Reshaping a nanobody against a DUF7673 family protein

The surface this nanobody covers is mostly helical, with a stretch of loop alongside, and it mixes hydrophobic and charged side chains. It belongs to a DUF7673 family protein from an unclassified Thioalkalivibrio, possibly one domain of it. Every structure and every effect on binding described here is computed, not measured.

Target sequence: MNPATLEALNQLADAAESPTGQGRHVRLFLLGLFNGQEFPFDLTRLRVIDPDLQVAALRVLAFDMRSGTEIDHWISGGAERLARWVRLEIHSQP

Starting nanobody: EVQLVESGGGLVQAGGSLRLSCAASGSISGIKIMGWYRQAPGKQRVVVASITETGEPDYSNSVKGRFTISRDNAKNTVYLQMNSLKPEDTAVYYCWLLGKKIAFYWGQGTQVTVSS

Computed backbone of the complex, before any changes:
């Protein structure tokens, strides 16, 4: 993974920790990349996040489409963060 | 190839207690979360409780204070202690786990019936 994409991924991961609506949109985006069957992602959520996060999301998505490498390997705190995000979403109601 | 085996379901009168168990076996690459869902007849499956590998529990509001989830990591087993049972708790209870790569695994379910 190149440095710019890694920076974008970590920026998204940090935003996903926020309890805000923006944080939830980013969290759902990343969960959708890992398991789209369990976490189908509504692309329109990207319309309402900050512009720098929009650019980061597009960069990470482009890398994911071309890569055979799971991006949880590159996220700081990877599997533990992903598991915590899953718990947040399964215990919340739409 | 993960197998989940639930046990402990049954028929109980309102106010009673049951303890569910679920043992995970097979090719498991790090279990991050174990938990329970339930599905009542004609309803959507809903989360009941979950527990992390470090033992941090979380509960749906409908069971908080009445149910206790616990986990034995050495046995890859999750338990659900259900107290003060109500007819609304009647459902098939499914064990589930979340592996390292956000892979979900589900058991076959165990019936819990609470009579009034």

Residues are numbered sequentially along each chain, not by an antibody scheme. Each round makes replacements in the best design so far, called the reference. The first reference is the starting nanobody, which has no reliable modelled position on the target.

1. Compare the D58E variant with the reference: which is predicted to bind more tightly? The D58E variant, which becomes the reference. The binder now settles into a definite pose, with Glu58 in CDR2 forming a salt bridge to the target's Arg87 and resting against His91. Glutamate is one carbon longer than aspartate, and that reach probably lets the charges meet.

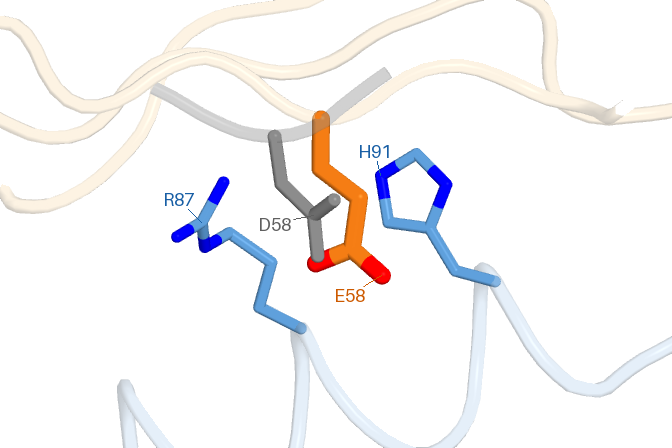
D58E beside the target's Arg87 and His91, with the old side chain in gray, the new one in orange and target residues in blue. Throughout, dashed lines are the polar contacts of just the one model drawn; a bond that most other predictions lack is treated as absent in the text.

2. Does I33L+E53N give the target a stronger predicted partner? Yes, and both replacements are carried forward. In CDR1, Leu33 keeps isoleucine's contact with the target's Arg87 but leaves Ala83. In CDR2, neutral Asn53 replaces a glutamate that sat close to the target's Glu80, plausibly relieving repulsion. The binder also gains a Pro57 backbone hydrogen bond to Arg87, a Lys101 salt bridge to Glu70 and Ile102 packing against Phe39, while its Ser50 stops packing against Arg87. Neither replacement can be credited alone.

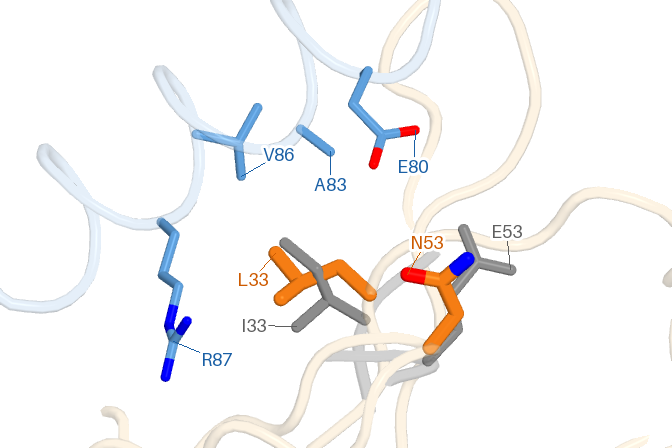
I33L+E53N with the target's Glu80, Ala83, Val86 and Arg87.

3. Is the K101S+I102L variant expected to keep, gain or lose binding? It is likely to keep it, and the reference stays. In CDR3, Ser101 gives up the salt bridge to the target's Glu70. Leu102 loses Leu31 and Phe39 but retains Phe34, Leu82, Val86 and a backbone hydrogen bond to Asn35. The binder's Ser50 trades its hydrogen bond to Arg87 for packing. The salt bridge appears dispensable.

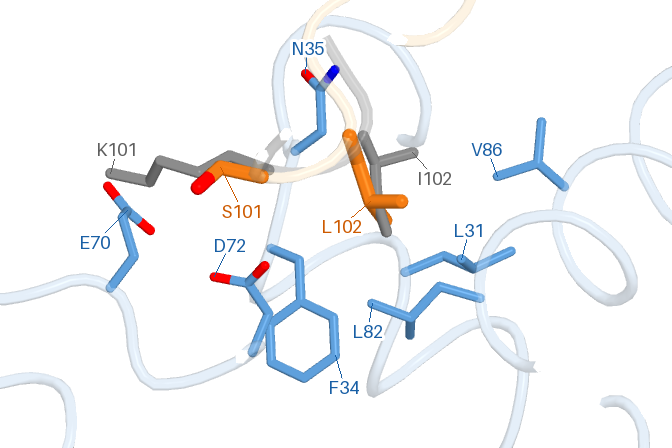
K101S+I102L with the target's Leu31, Phe34, Asn35, Glu70, Asp72, Leu82 and Val86.

4. Does the Y59F+L98P variant gain or lose predicted affinity? It loses a great deal, and no dependable pose remains. Tyr59 in CDR2 only grazes the target's His91 in the reference, whereas Leu98 in CDR3 lies against Ala83 and Val86. Proline shortens that hydrophobic side chain and constrains the backbone, making it the likelier culprit, though the pair is not separated.

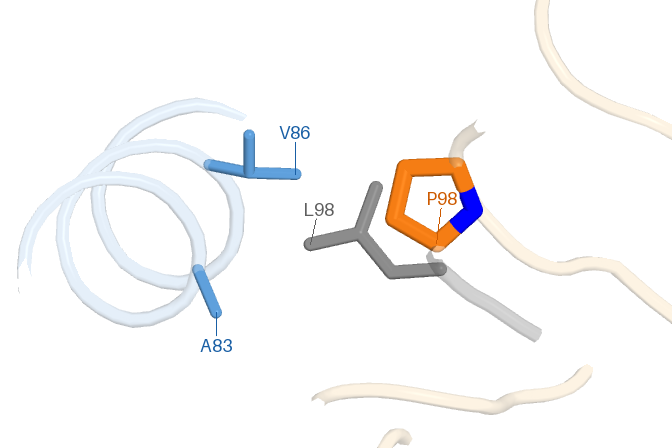
L98P with the target's Ala83 and Val86.

5. Should the S50Q variant bind worse than the reference? Yes, it is predicted to be far worse, with no settled position. The binder's Ser50, in CDR2, hydrogen-bonds to the target's Arg87 and His91 and sits against the histidine ring. Glutamine can also form hydrogen bonds, but is probably too long for this space.

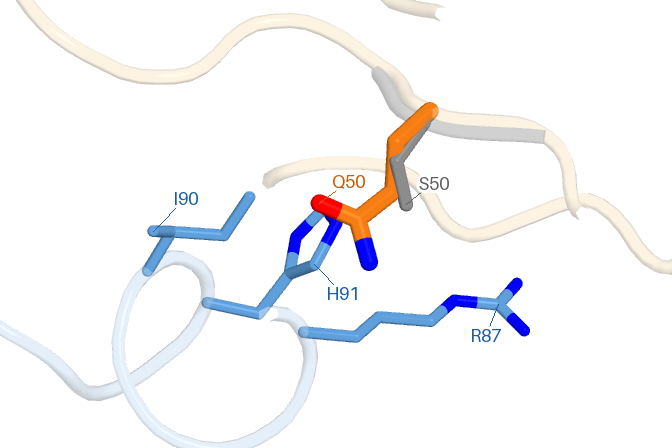
S50Q, laid onto the reference's pose, with the target's Arg87, Ile90 and His91.

6. Is the L33F+S50A variant worse at binding in the model? Yes, much worse, and its placement becomes uncertain. Alanine lacks the hydroxyl that Ser50 offers the target's Arg87 and His91, while phenylalanine puts a bulky ring where Leu33 meets Arg87. Lost hydrogen bonds, crowding or both could be responsible.

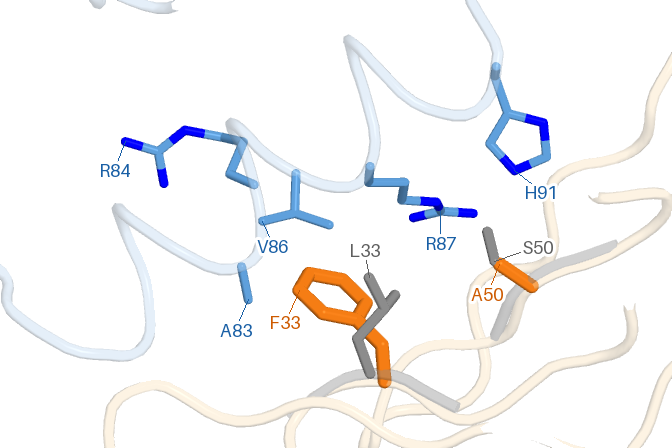
L33F+S50A, laid onto the reference's pose, with the target's Ala83, Arg84, Val86, Arg87 and His91.

7. Between K100P+K101G and the reference, which is predicted to bind more tightly? The variant, which takes over as the reference. Position 100 in CDR3 has no lasting target contact as either lysine or proline. Gly101 surrenders the salt bridge to the target's Glu70 and only brushes Phe34, Asn35 and Asp72. The contacts do not explain the gain, although proline followed by glycine may favor a suitable turn in the loop.

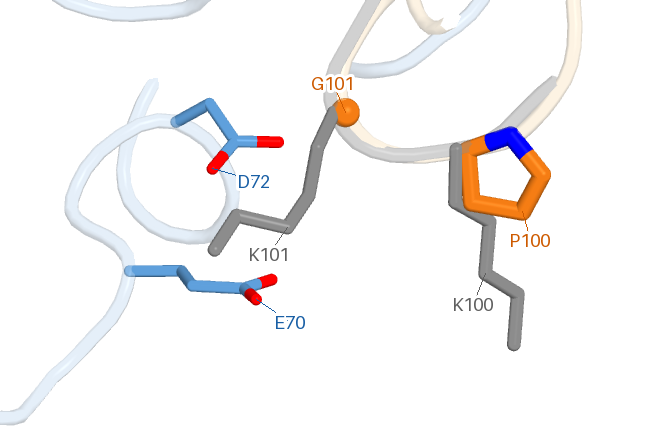
K100P+K101G with the target's Glu70 and Asp72.

8. Would K32Q make a stronger partner for the target? No, the prediction is an equivalent one, so Lys32 stays. In CDR1, Gln32 lies against the target's Ala79, Glu80 and Ala83 just as lysine does, but without the salt bridge to Glu80. The charge seems to add little here.

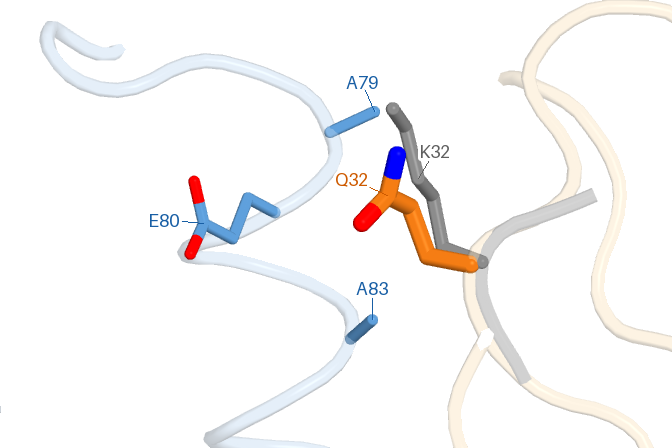
K32Q with the target's Ala79, Glu80 and Ala83.

9. What is expected of L33A+L98G: binding kept, gained or lost? A large loss is likely, and the model cannot place the binder reliably. In the reference, Leu33 leans on the target's Arg87, and Leu98 covers Ala83 and Val86. Trimming both removes much of the hydrophobic surface facing this helix, though their separate shares are unknown.

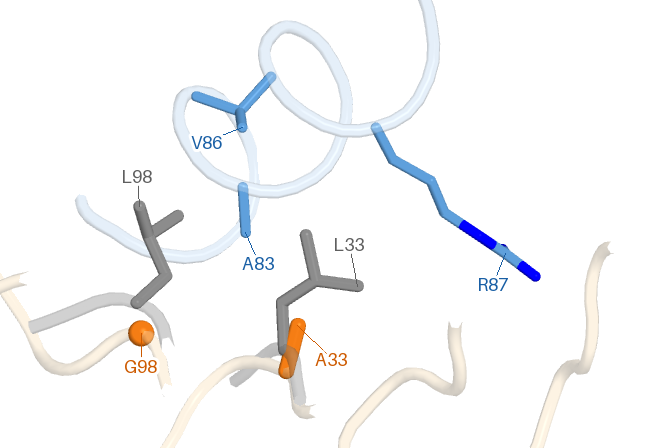
L33A+L98G, laid onto the reference's pose, with the target's Ala83, Val86 and Arg87.

10. Does the I102V variant gain or lose affinity? Neither; predicted affinity is about unchanged, and the reference stands. Val102 keeps isoleucine's contacts with the target's Leu31, Phe34, Asn35, Phe39 and Leu82, including the backbone hydrogen bond to Asn35. The shorter side chain no longer reaches Val86, which the binder's Leu33 now touches.

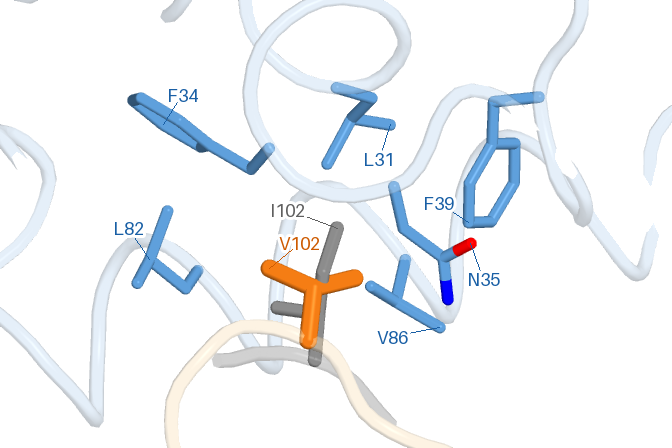
I102V with the target's Leu31, Phe34, Asn35, Phe39, Leu82 and Val86.

11. Should S50Q+E56Q be expected to bind worse than the reference? Yes, far worse, with no trustworthy pose. Glu56 in CDR2 hydrogen-bonds to the target's Arg87 through its backbone, which glutamine could also do. S50Q alone does similar damage in round 5, so disruption of the bonds from Ser50 to Arg87 and His91 is probably explanation enough.

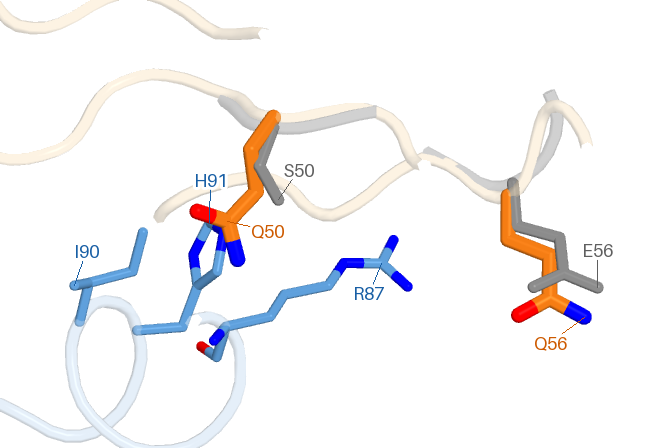
S50Q+E56Q, laid onto the reference's pose, with the target's Arg87, Ile90 and His91.

12. Is F104L predicted to be worse at binding? Yes, worse, so Phe104 stays. This CDR3 ring spans the target's Glu38, Phe39 and Val86, while leucine reaches only Glu38. Being hydrophobic is apparently not enough: the site seems to need the ring's breadth to connect the target's loop and helix.

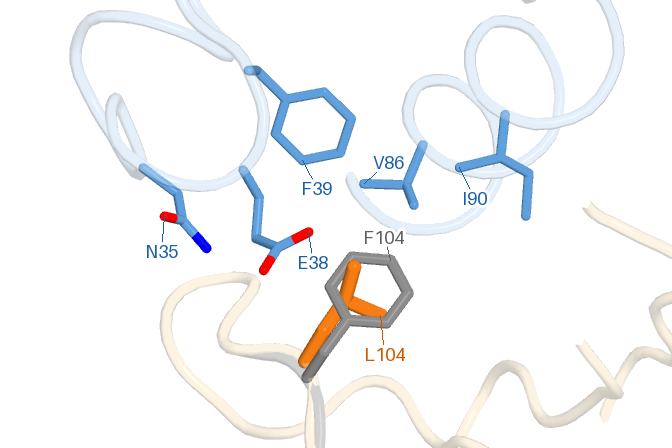
F104L with the target's Asn35, Glu38, Phe39, Val86 and Ile90.

13. Compare S50T+Y59H with the reference: which binds more tightly in the model? The variant, by a wide margin, and it becomes the reference. Thr50 preserves serine's hydrogen bonds to the target's Arg87 and His91, while His59, like tyrosine, scarcely meets His91. The binder's Trp96 gains contact with Val86, and its Thr52 loses contact with Arg87. Threonine's methyl group may steady the hydroxyl, but these small shifts do not account for so large a gain, and neither replacement is isolated.

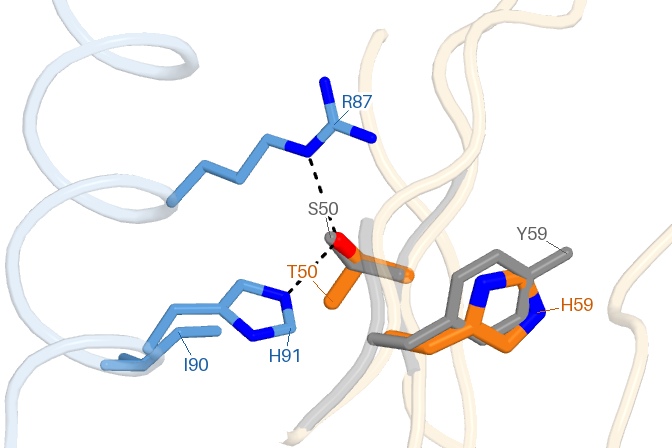
S50T+Y59H with the target's Arg87, Ile90 and His91.

14. Does I102F offer the target a stronger predicted partner? No, a weaker one. Phe102 keeps the backbone hydrogen bond to the target's Asn35 and still touches Leu82, but leaves Leu31, Phe34, Phe39 and Val86 for Asp72 and Ala79. The binder's Lys32 also loses Ala79. The ring appears too large for the hollow that isoleucine fills.

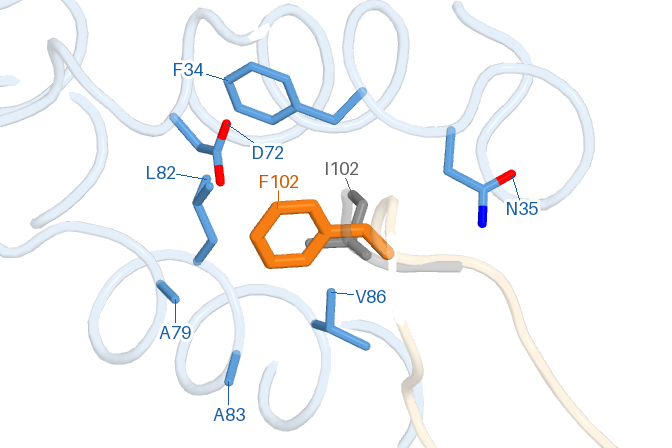
I102F with the target's Phe34, Asn35, Asp72, Ala79, Leu82, Ala83 and Val86.

15. In the current reference, is I102V expected to keep, gain or lose binding? It is likely to keep it, and Ile102 remains. Valine here loses the target's Leu31 and Val86 but holds Phe34, Asn35, Phe39, Leu82 and the backbone hydrogen bond. This hollow seems to tolerate a slightly smaller occupant better than a larger one.

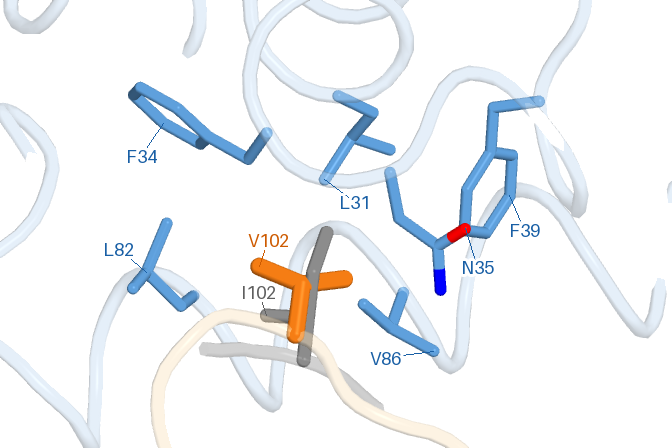
I102V with the target's Leu31, Phe34, Asn35, Phe39, Leu82 and Val86.

16. Does T50S+E58K gain or lose predicted affinity? It loses heavily and is set aside. Ser50 still hydrogen-bonds to the target's Arg87 and His91. Lys58 touches both, but replaces a salt bridge with a positive charge beside Arg87, and the binder's Trp96 slips off Val86. Charge reversal is a plausible cause, yet the variant also undoes part of round 13, so both replacements may contribute.

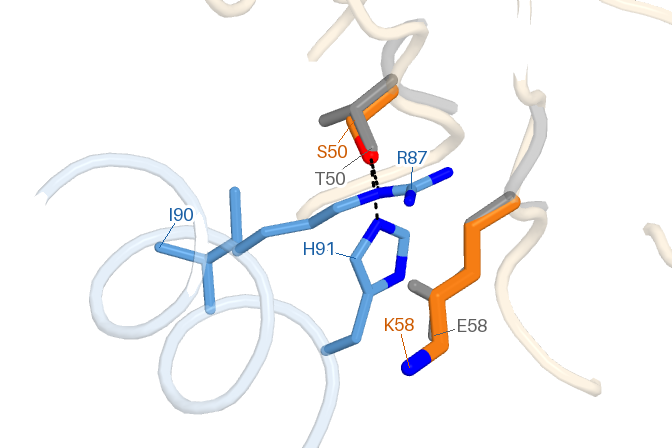
T50S+E58K with the target's Arg87, Ile90 and His91.

The best design overall comes from round 13 and carries I33L+S50T+E53N+D58E+Y59H+K100P+K101G. It has a confidently modelled interface and is predicted to bind far better than the starting nanobody.

Final nanobody: EVQLVESGGGLVQAGGSLRLSCAASGSISGIKLMGWYRQAPGKQRVVVATITNTGEPEHSNSVKGRFTISRDNAKNTVYLQMNSLKPEDTAVYYCWLLGPGIAFYWGQGTQVTVSS

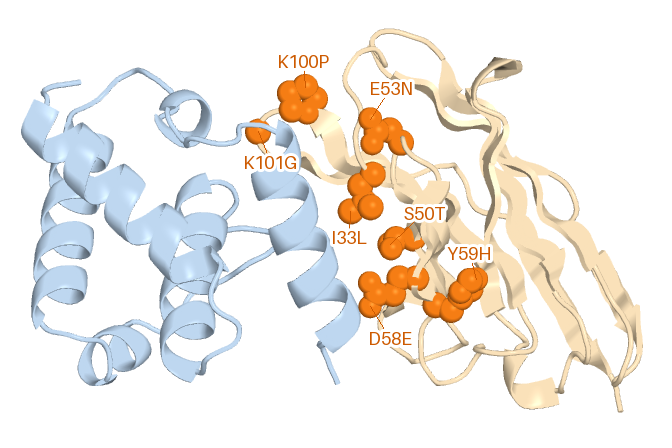
The final complex, with the target in pale blue, the binder in pale orange and side chains that differ from the start as orange spheres.

What does this target want from a binder? Around its Arg87 and His91, the predictions favor a small hydroxyl side chain at binder position 50, threonine in the best design, and glutamate at 58. Backbone hydrogen bonds from Glu56 and Pro57, together with packing from Leu33, complete the hold on Arg87.

On the neighboring hydrophobic surface, they favor a compact aliphatic residue at 102, with isoleucine and valine comparable, and phenylalanine at 104 against the target's Phe39 and Val86. The binder's Leu98 covers Ala83 and Val86, while Trp96 and the framework residues Tyr37 and Val47 meet Ile90, though those three are never varied. Proline and glycine together suit 100 and 101, and the salt bridges from binder lysines to Glu70 and Glu80 appear optional.

The predictions argue against glutamine at 50, phenylalanine at 102 and leucine at 104. With less certainty, since the evidence comes from paired replacements, they also discourage removing the hydroxyl at 50, greatly resizing Leu33, putting proline or glycine at 98, and placing like charges together, whether lysine at 58 beside the target's Arg87 or glutamate at 53 beside its Glu80.